# Shaping an antibody interface on a Fibrobacter glycosyl transferase

The target is a family 2 glycosyl transferase from Fibrobacter, possibly just one domain of it. Its site spans two helices, the loops that follow them and a strand, mixing hydrophobic and charged side chains.

Target sequence: MISVCMATYNGAKFIREQLKSILLQLSLEDEVIISDDSSTDNTIEIIKSFHDHRIQLFEKKHHSFSHL

Starting antibody Fv: VH: EVQLQQSGTVLARPGASVKMSCEASGYTFTDDIVHWLKKRPGQGLEWIGTIFTYNGQTSYNQRFKGKAKLTAVTSTSTAYMELSSLTNEDSAVYYCTRNLLFTESPTAKIYWGQGTTLTVSS VL: DIQMTQTTSSLSASLGDRVTISCRASQDINGKLTWYQQKPDGTVKLLIYYADTLASGVPSRFSGSGSGTDYSLTISNLEQEDVANYFCQQTNKLPFTFGGGTKLEIK

The predicted pose of the binder on its target:
């Protein structure tokens, strides 16, 4: 089992092709762990649109109101 | 318009094998993920397995290992499922679903076939 | 296996109503919850993915919410075309599993 780790921030122009390239090289038992640093463009929407079970998306919240 | 066409109704005897198909049309071909599902009356959907059409890699629900075999032919945009050693428990409607990973669309595109009915009777 | 439960198997409501359909997972599925609509003619459409993201072409009167183990689909301003079976799917962990469905009817 291979785990690919990625960090993303406002990468909407590149993320589709980048994620496509990675997913085509992985088996169905592998995973891609994506940590998004509070993107404000379409980065998160594009990642979610893959609808691929291998993707584990973690969205980093700005801490201004998380209190915890 | 994307359409998934599944092969027609199958009547089979116990112990036989059947191979059913799921063909995509209506889009520029690309590689995708194909899931196969089983629906029996009065029961929820069951996931049988998944195939990557571009390289033929598969993942199966443990309950269907040895029962189902998934293949794909990318040149015809067709995925196949073969069910072997049929019993009455295999009588169901079988669906394919396809996720078109690498299309021009910015949102998720998941399509369902119309289903293939399999009846196994002695 | 993660079990998905829709405790309401059938629901009857009036045109214009707001209805909520629940889906519960036996363990945390990290927001990887999908909602489907199956019309009476048997066709199935994607409504919501990642718990709350509306699929392309789906009317905004549909919305999804939830986290952890508890998820909901809400249909506002109910229309006749919303008569369908609604079911959820988790995609967090293999094997993928489905809720039993909630059949919505207009009274």
């Amino acid at each position: 089992m291979i785990s690919v780790c990625m960090a993303t921030y406002n990468g909407a122009k590149f993320i589709r092709e980048q994620l496509k390239s990675i997913l085509l090289q992985l088996s169905l038992e592998d995973e891609v762990i994506i940590s998004d640093d509070s993107s404000t463009d379409n980065t998160i929407e594009i990642i979610k649109s893959f609808h691929d079970h291998r993707i584990q998306l973690f969205e980093k919240k700005h801490h201004s109101f998380s209190h915890l | 318009e994307v359409q998934l066409q599944q092969s027609g109704t199958v009547l089979a005897r116990p112990g036989a094998s059947v191979k059913m198909s799921c063909e995509a049309s209506g889009y520029t071909f690309t590689d995708d993920i194909v899931h196969w599902l089983k629906k029996r009356p009065g029961q929820g959907l069951e996931w049988i397995g998944t195939i990557f059409t571009y390289n033929g890699q598969t993942s199966y629900n443990q309950r269907f290992k040895g029962k189902a075999k998934l293949t794909a032919v990318t040149s015809t945009s067709t995925a196949y499922m073969e069910l072997s050693s049929l019993t009455n428990e295999d009588s169901a409607v079988y669906y394919c679903t396809r996720n078109l990973l690498f299309t021009e669309s910015p949102t998720a595109k998941i399509y369902w076939g119309q289903g293939t009915t399999l009846t196994v009777s002695s | 296996d993660i079990q998905m439960t829709q405790t309401t198997s059938s629901l009857s409501a009036s045109l214009g109503d707001r209805v909520t359909i629940s889906c519960r997972a036996s363990q945390d599925i990290n927001g990887k919850l999908t909602w489907y609509q199956q019309k009476p003619d048997g066709t199935v459409k994607l409504l919501i993915y990642y718990a709350d993201t509306l699929a392309s072409g789906v009317p905004s009167r549909f919305s999804g919410s939830g986290s952890g183990t508890d998820y909901s689909l809400t249909i506002s301003n109910l229309e006749q075309e919303d008569v369908a079976n609604y079911f959820c799917q988790q995609t967090n962990k293999l094997p993928f599993t489905f809720g039993g469905g909630t059949k919505l009817e207009i009274k």

All structures and outcomes here are computed, so every statement about binding is a prediction rather than a measurement. Numbering is sequential along each chain. Antibody residues are marked heavy or light, and the rest belong to the target. Each mutant is compared with the parent, the best design so far.

## CDR-H2 and the light-chain loops

What happens on mutating heavy phenylalanine 52 to tyrosine and heavy glutamine 57 to asparagine?

Prediction: The modelled interface is about as good as before, and the parent stays. The new ring rests on Leu28 and Arg54 like the old one. The shorter heavy Asn57 gives up contact with Ser27 and a hydrogen bond to the Leu28 backbone, apparently at little cost.

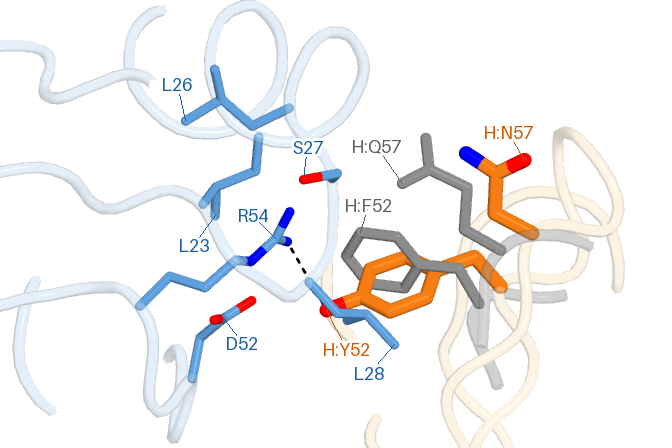
Heavy Phe52 to Tyr and Gln57 to Asn near Ser27, Leu28 and Arg54, with old side chains gray, new ones orange and target residues blue. Here and below, any dashes link polar atoms that lie close in one sampled model; the description keeps to bonds found in a majority of the models.

How does light lysine 32 to glutamine, with light asparagine 92 to lysine, fare?

Prediction: The modelled interface improves, and this mutant becomes the parent. Light 32 loses hydrogen bonds to Gln56 and the Ile55 backbone. Light 92, which only grazed Gln56, now bonds to it through both backbone and side chain. That may outweigh the losses, which include heavy-chain contacts with Arg16 and Ser49.

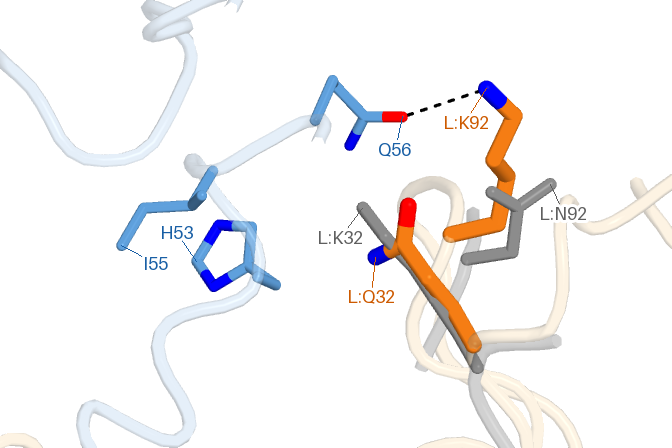
Light Lys32 to Gln and Asn92 to Lys beside His53, Ile55 and Gln56.

## Aromatic side chains facing the helices

What follows from heavy phenylalanine 102 to glutamate and light tyrosine 49 to serine?

Prediction: This mutant is expected to be a weaker binder and is dropped. Heavy Phe102 nestled among Lys20, Leu23, Leu24 and Phe50, a largely hydrophobic patch where glutamate finds no stable contact. Light Ser49 hydrogen-bonds to His51 but loses the tyrosine's packing on Lys48. A new salt bridge from heavy Asp31 to Lys20 seems insufficient compensation.

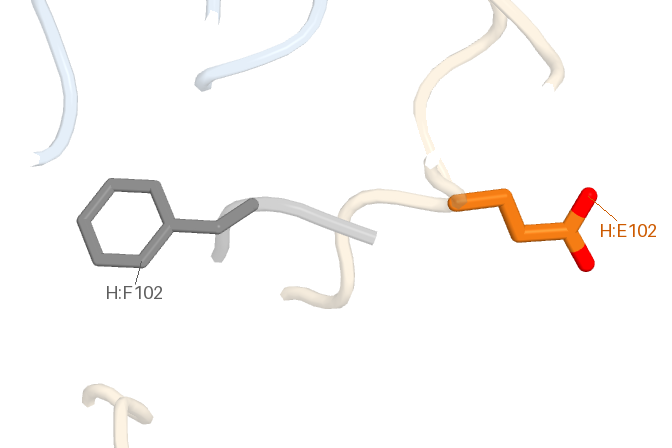
Heavy Phe102 to Glu, with the old binder laid onto the new pose and no target residue close enough to draw.

What about heavy tyrosine 54 to lysine with light asparagine 30 to aspartate?

Prediction: The modelled interface deteriorates sharply, so the parent stays. Heavy Tyr54 lay against Leu24, and light Asn30 hydrogen-bonded to the Leu57 backbone. Charges may suit neither spot, but the mutant cannot be placed reliably, so its contacts are unknown.

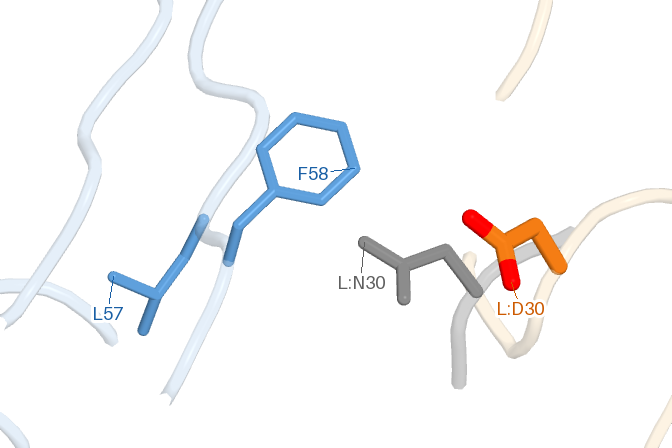
Light Asn30 to Asp near Leu57 and Phe58.

## CDR-H3 and CDR-L2 along the second helix

How does heavy proline 106 to leucine change things?

Prediction: The mutant is superior by the score and becomes the parent. Proline made no lasting contact, whereas leucine packs against Asn42, Glu45 and Ile46. The backbones of heavy Thr103 and Ser105 gain hydrogen bonds to Arg16, and heavy Gln57 gains one to the Leu26 backbone. Added nonpolar contact and a freer backbone may both contribute.

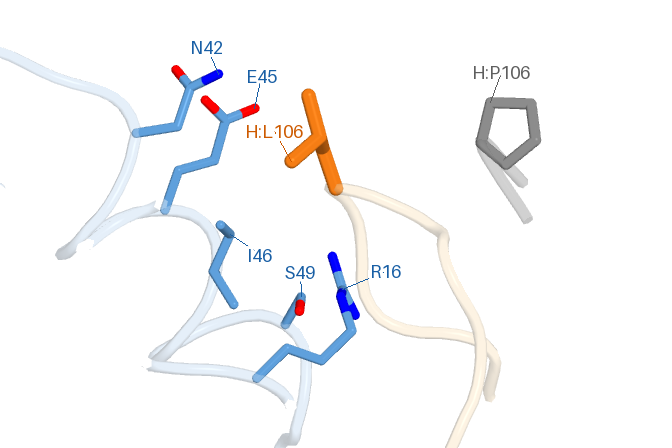
Heavy Pro106 to Leu near Asn42, Glu45 and Ile46, with the old binder laid onto the new pose.

What comes of light tyrosine 50 to isoleucine and light aspartate 52 to asparagine?

Prediction: A weaker binder is expected, and neither mutation is kept. Light Ile50 still packs on Lys48, and light 52 still only brushes it. Light Asn30, however, loses its bond to the Leu57 backbone. Perhaps the flat ring supports this edge better than a branched side chain does.

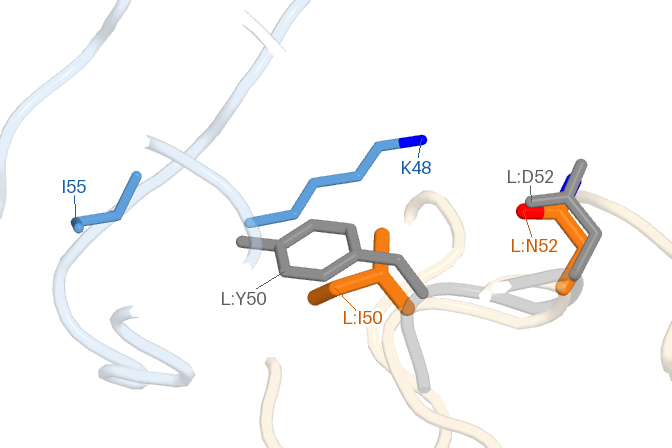
Light Tyr50 to Ile and Asp52 to Asn near Lys48 and Ile55.

Where do heavy asparagine 55 to serine and heavy leucine 106 to aspartate lead?

Prediction: The modelled interface deteriorates, and the parent stands. Heavy 55 loses only a glancing contact with Leu24. Heavy Asp106 abandons the leucine's packing, plausibly because a short acid suits neither hydrophobic Ile46 nor acidic Glu45. Heavy Thr103 also loses Arg16, heavy Gln57 loses Leu26, and heavy Phe102 loses Leu23.

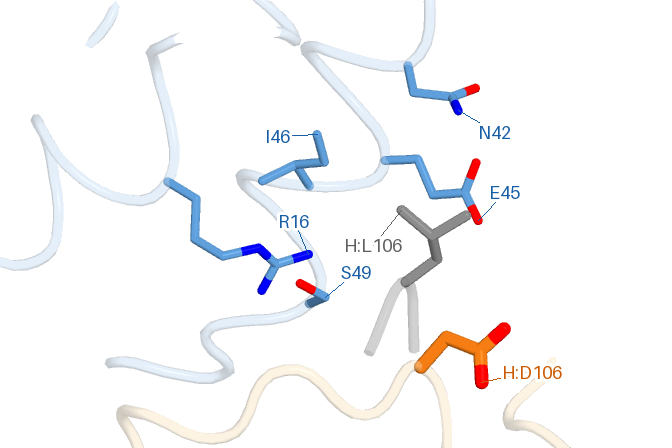
Heavy Leu106 to Asp near Asn42, Glu45 and Ile46.

## Around the target's histidine loop

What is the effect of light leucine 94 to histidine and light phenylalanine 96 to tryptophan?

Prediction: The mutant is far inferior by the score and is discarded. Both original side chains pressed against His53. Light Trp96 still does, but light His94 merely skims Leu28 and Glu29. Lost hydrophobic contact or crowding by the larger ring could be responsible.

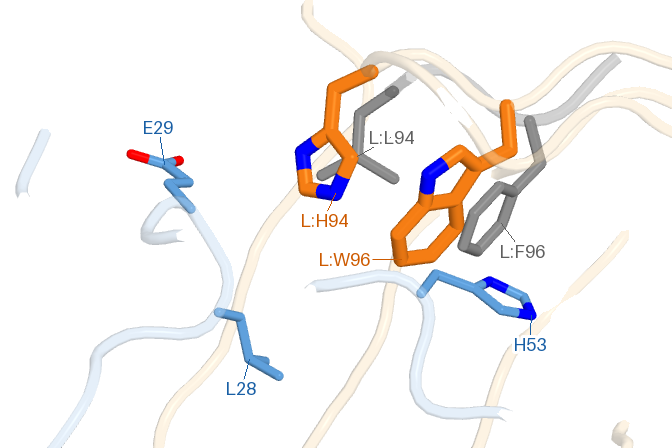
Light Leu94 to His and Phe96 to Trp near Leu28, Glu29 and His53.

How do heavy leucine 101 to isoleucine and light tyrosine 50 to arginine perform?

Prediction: Binding is expected to weaken, so the parent remains. Heavy Leu101 packed on Phe50 and Asp52, which isoleucine, branching nearer the backbone, hardly reaches. Light Arg50 keeps Lys48 and adds a hydrogen bond to the Ile55 backbone, but puts a positive charge beside that lysine. Heavy Gln57 also loses its Leu26 bond.

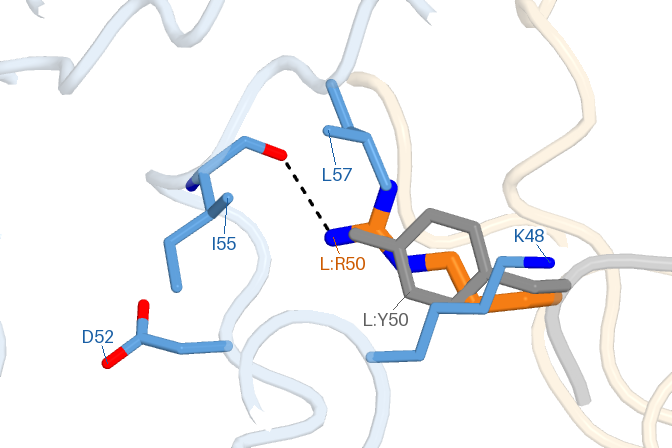
Light Tyr50 to Arg among Lys48, Asp52, Ile55 and Leu57.

What results from heavy isoleucine 33 to leucine with light glycine 31 to glutamate?

Prediction: This mutant is expected to be a stronger binder and becomes the parent. The contacts do not explain why. Heavy 33 only brushes Leu28, Asp52 and Arg54 in either form. Light 31, previously without a steady contact, now brings a negative charge near Glu59, which would normally be unfavorable.

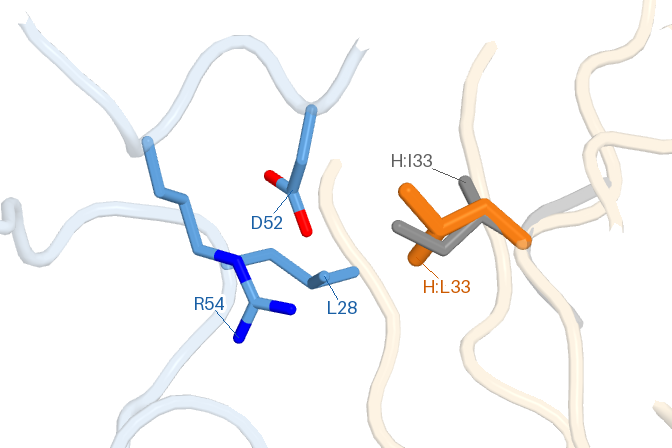
Heavy Ile33 to Leu near Leu28, Asp52 and Arg54.

## CDR-H3 and the surrounding loops

What do heavy serine 105 to asparagine and light threonine 91 to asparagine do?

Prediction: The mutant is roughly level by the score and is not adopted. Heavy 105 bonds to Arg16 through its backbone, which asparagine preserves. Light 91 goes from grazing His51 and His53 to packing on His51, and light Tyr49 gains Ser49, without a net advantage.

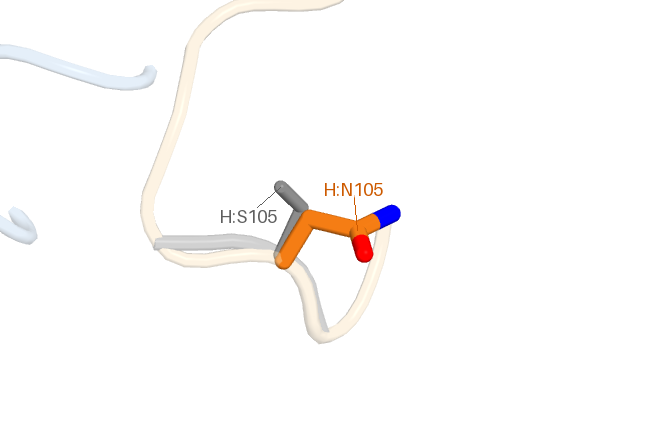
Heavy Ser105 to Asn, with no target residue close enough to draw.

How does the interface respond to heavy alanine 108 to proline?

Prediction: The modelled interface holds steady, and alanine stays. Proline retains the packing on Ser49 and adds His51. The position seems to accept either compact nonpolar residue.

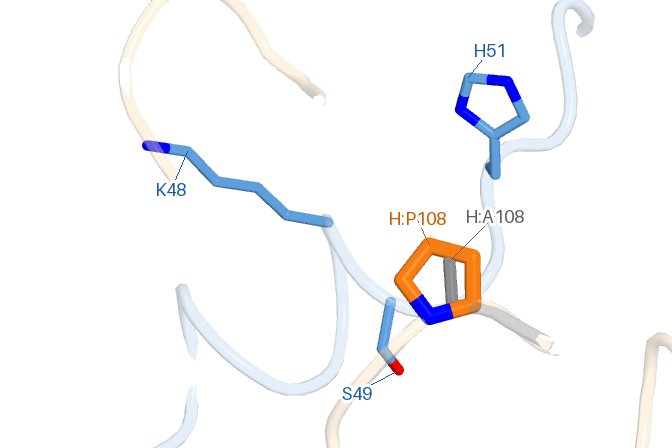
Heavy Ala108 to Pro near Lys48, Ser49 and His51.

What if heavy serine 105 goes to glycine and light tyrosine 50 to phenylalanine?

Prediction: Similar binding is expected, and the parent is retained. Even glycine keeps the backbone bond to Arg16. Light Phe50 covers Lys48 and Leu57 as the parent's tyrosine does, suggesting that the hydroxyl is dispensable.

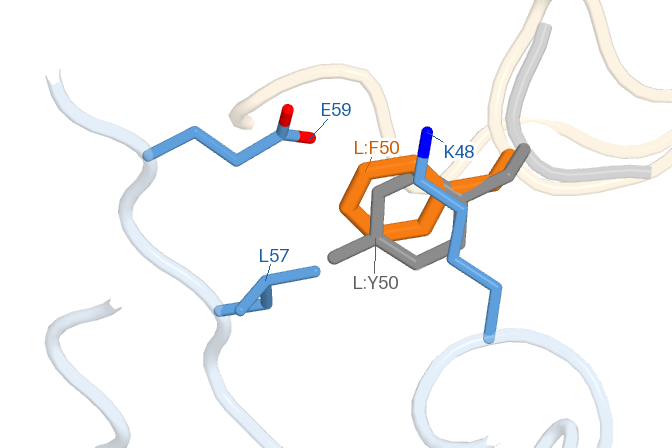
Light Tyr50 to Phe near Lys48, Leu57 and Glu59.

What follows from heavy glutamine 57 to leucine?

Prediction: The two designs are comparable by the score, so glutamine remains. Leucine still rests on Ser27 but cannot hydrogen-bond to the Leu26 and Leu28 backbones. As with asparagine here, losing such bonding seems cheap, perhaps because water can substitute.

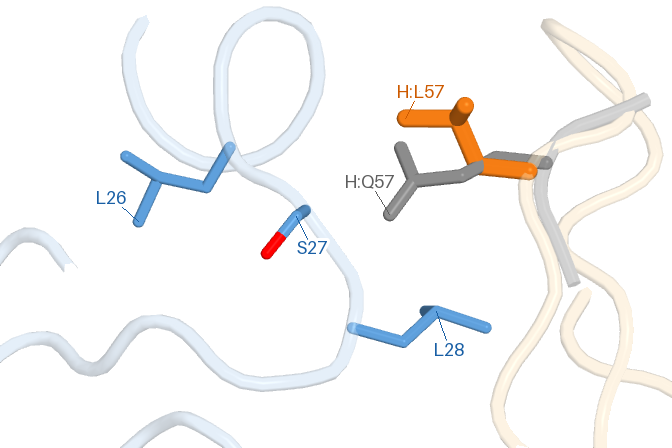
Heavy Gln57 to Leu beside Leu26, Ser27 and Leu28.

How does heavy threonine 107 to isoleucine fare?

Prediction: The modelled interface is essentially unchanged in quality, and the parent stays. Either side chain only skims Ser49, so the added hydrophobicity probably has little to work on. Light Tyr50 loses Leu57 without evident penalty.

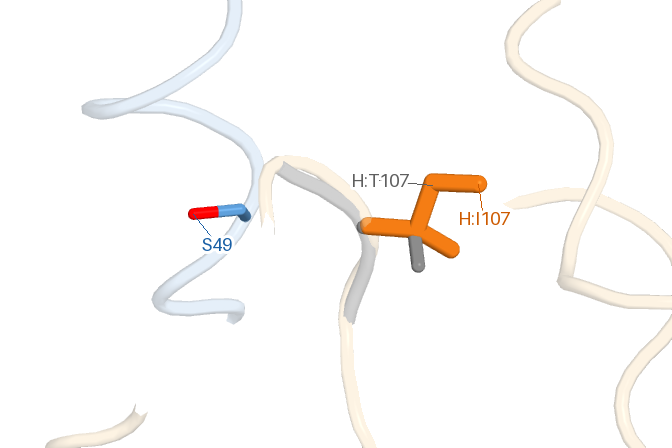
Heavy Thr107 to Ile near Ser49.

## What this target wants from a binder

The best design carries heavy Leu33 and Leu106 with light Glu31, Gln32 and Lys92. It is expected to be a much stronger binder than the starting Fv, and its interface is modelled with confidence.

Final sequence: VH: EVQLQQSGTVLARPGASVKMSCEASGYTFTDDLVHWLKKRPGQGLEWIGTIFTYNGQTSYNQRFKGKAKLTAVTSTSTAYMELSSLTNEDSAVYYCTRNLLFTESLTAKIYWGQGTTLTVSS VL: DIQMTQTTSSLSASLGDRVTISCRASQDINEQLTWYQQKPDGTVKLLIYYADTLASGVPSRFSGSGSGTDYSLTISNLEQEDVANYFCQQTKKLPFTFGGGTKLEIK

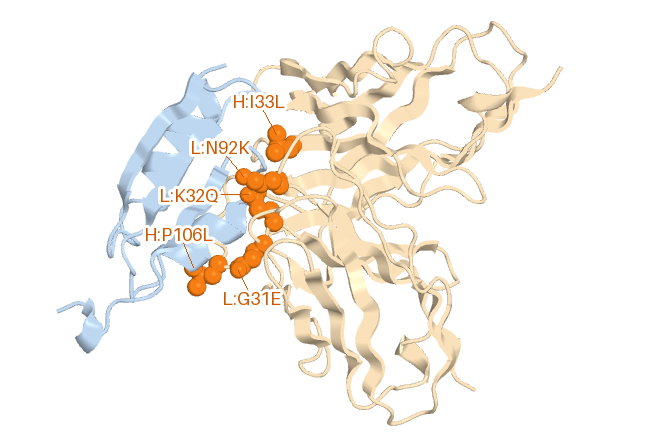
The final complex, with the target pale blue, the binder pale orange and side chains that differ from the start as orange spheres.

The predictions favor hydrophobic coverage of the helices. The clearest case is leucine at heavy 106, against Glu45 and Ile46, the only gain traced to a single mutation. Evidence from paired mutations supports aromatics at heavy 102 on the Leu23, Leu24 and Phe50 patch, heavy 54 on Leu24, and light 49 and 50 on Lys48. It also supports keeping heavy Leu101 by Asp52, and light Leu94 and Phe96 around His53.

Along the strand, the predictions favor hydrogen-bonding partners: light Asn30 for the Leu57 backbone and light Lys92, introduced with light Gln32, for Gln56. Heavy 57, 105, 107 and 108 tolerate the substitutions tried.

They argue against putting charges in place of the packing side chains, reshaping the pair at His53, or assuming that an extra contact means a better design.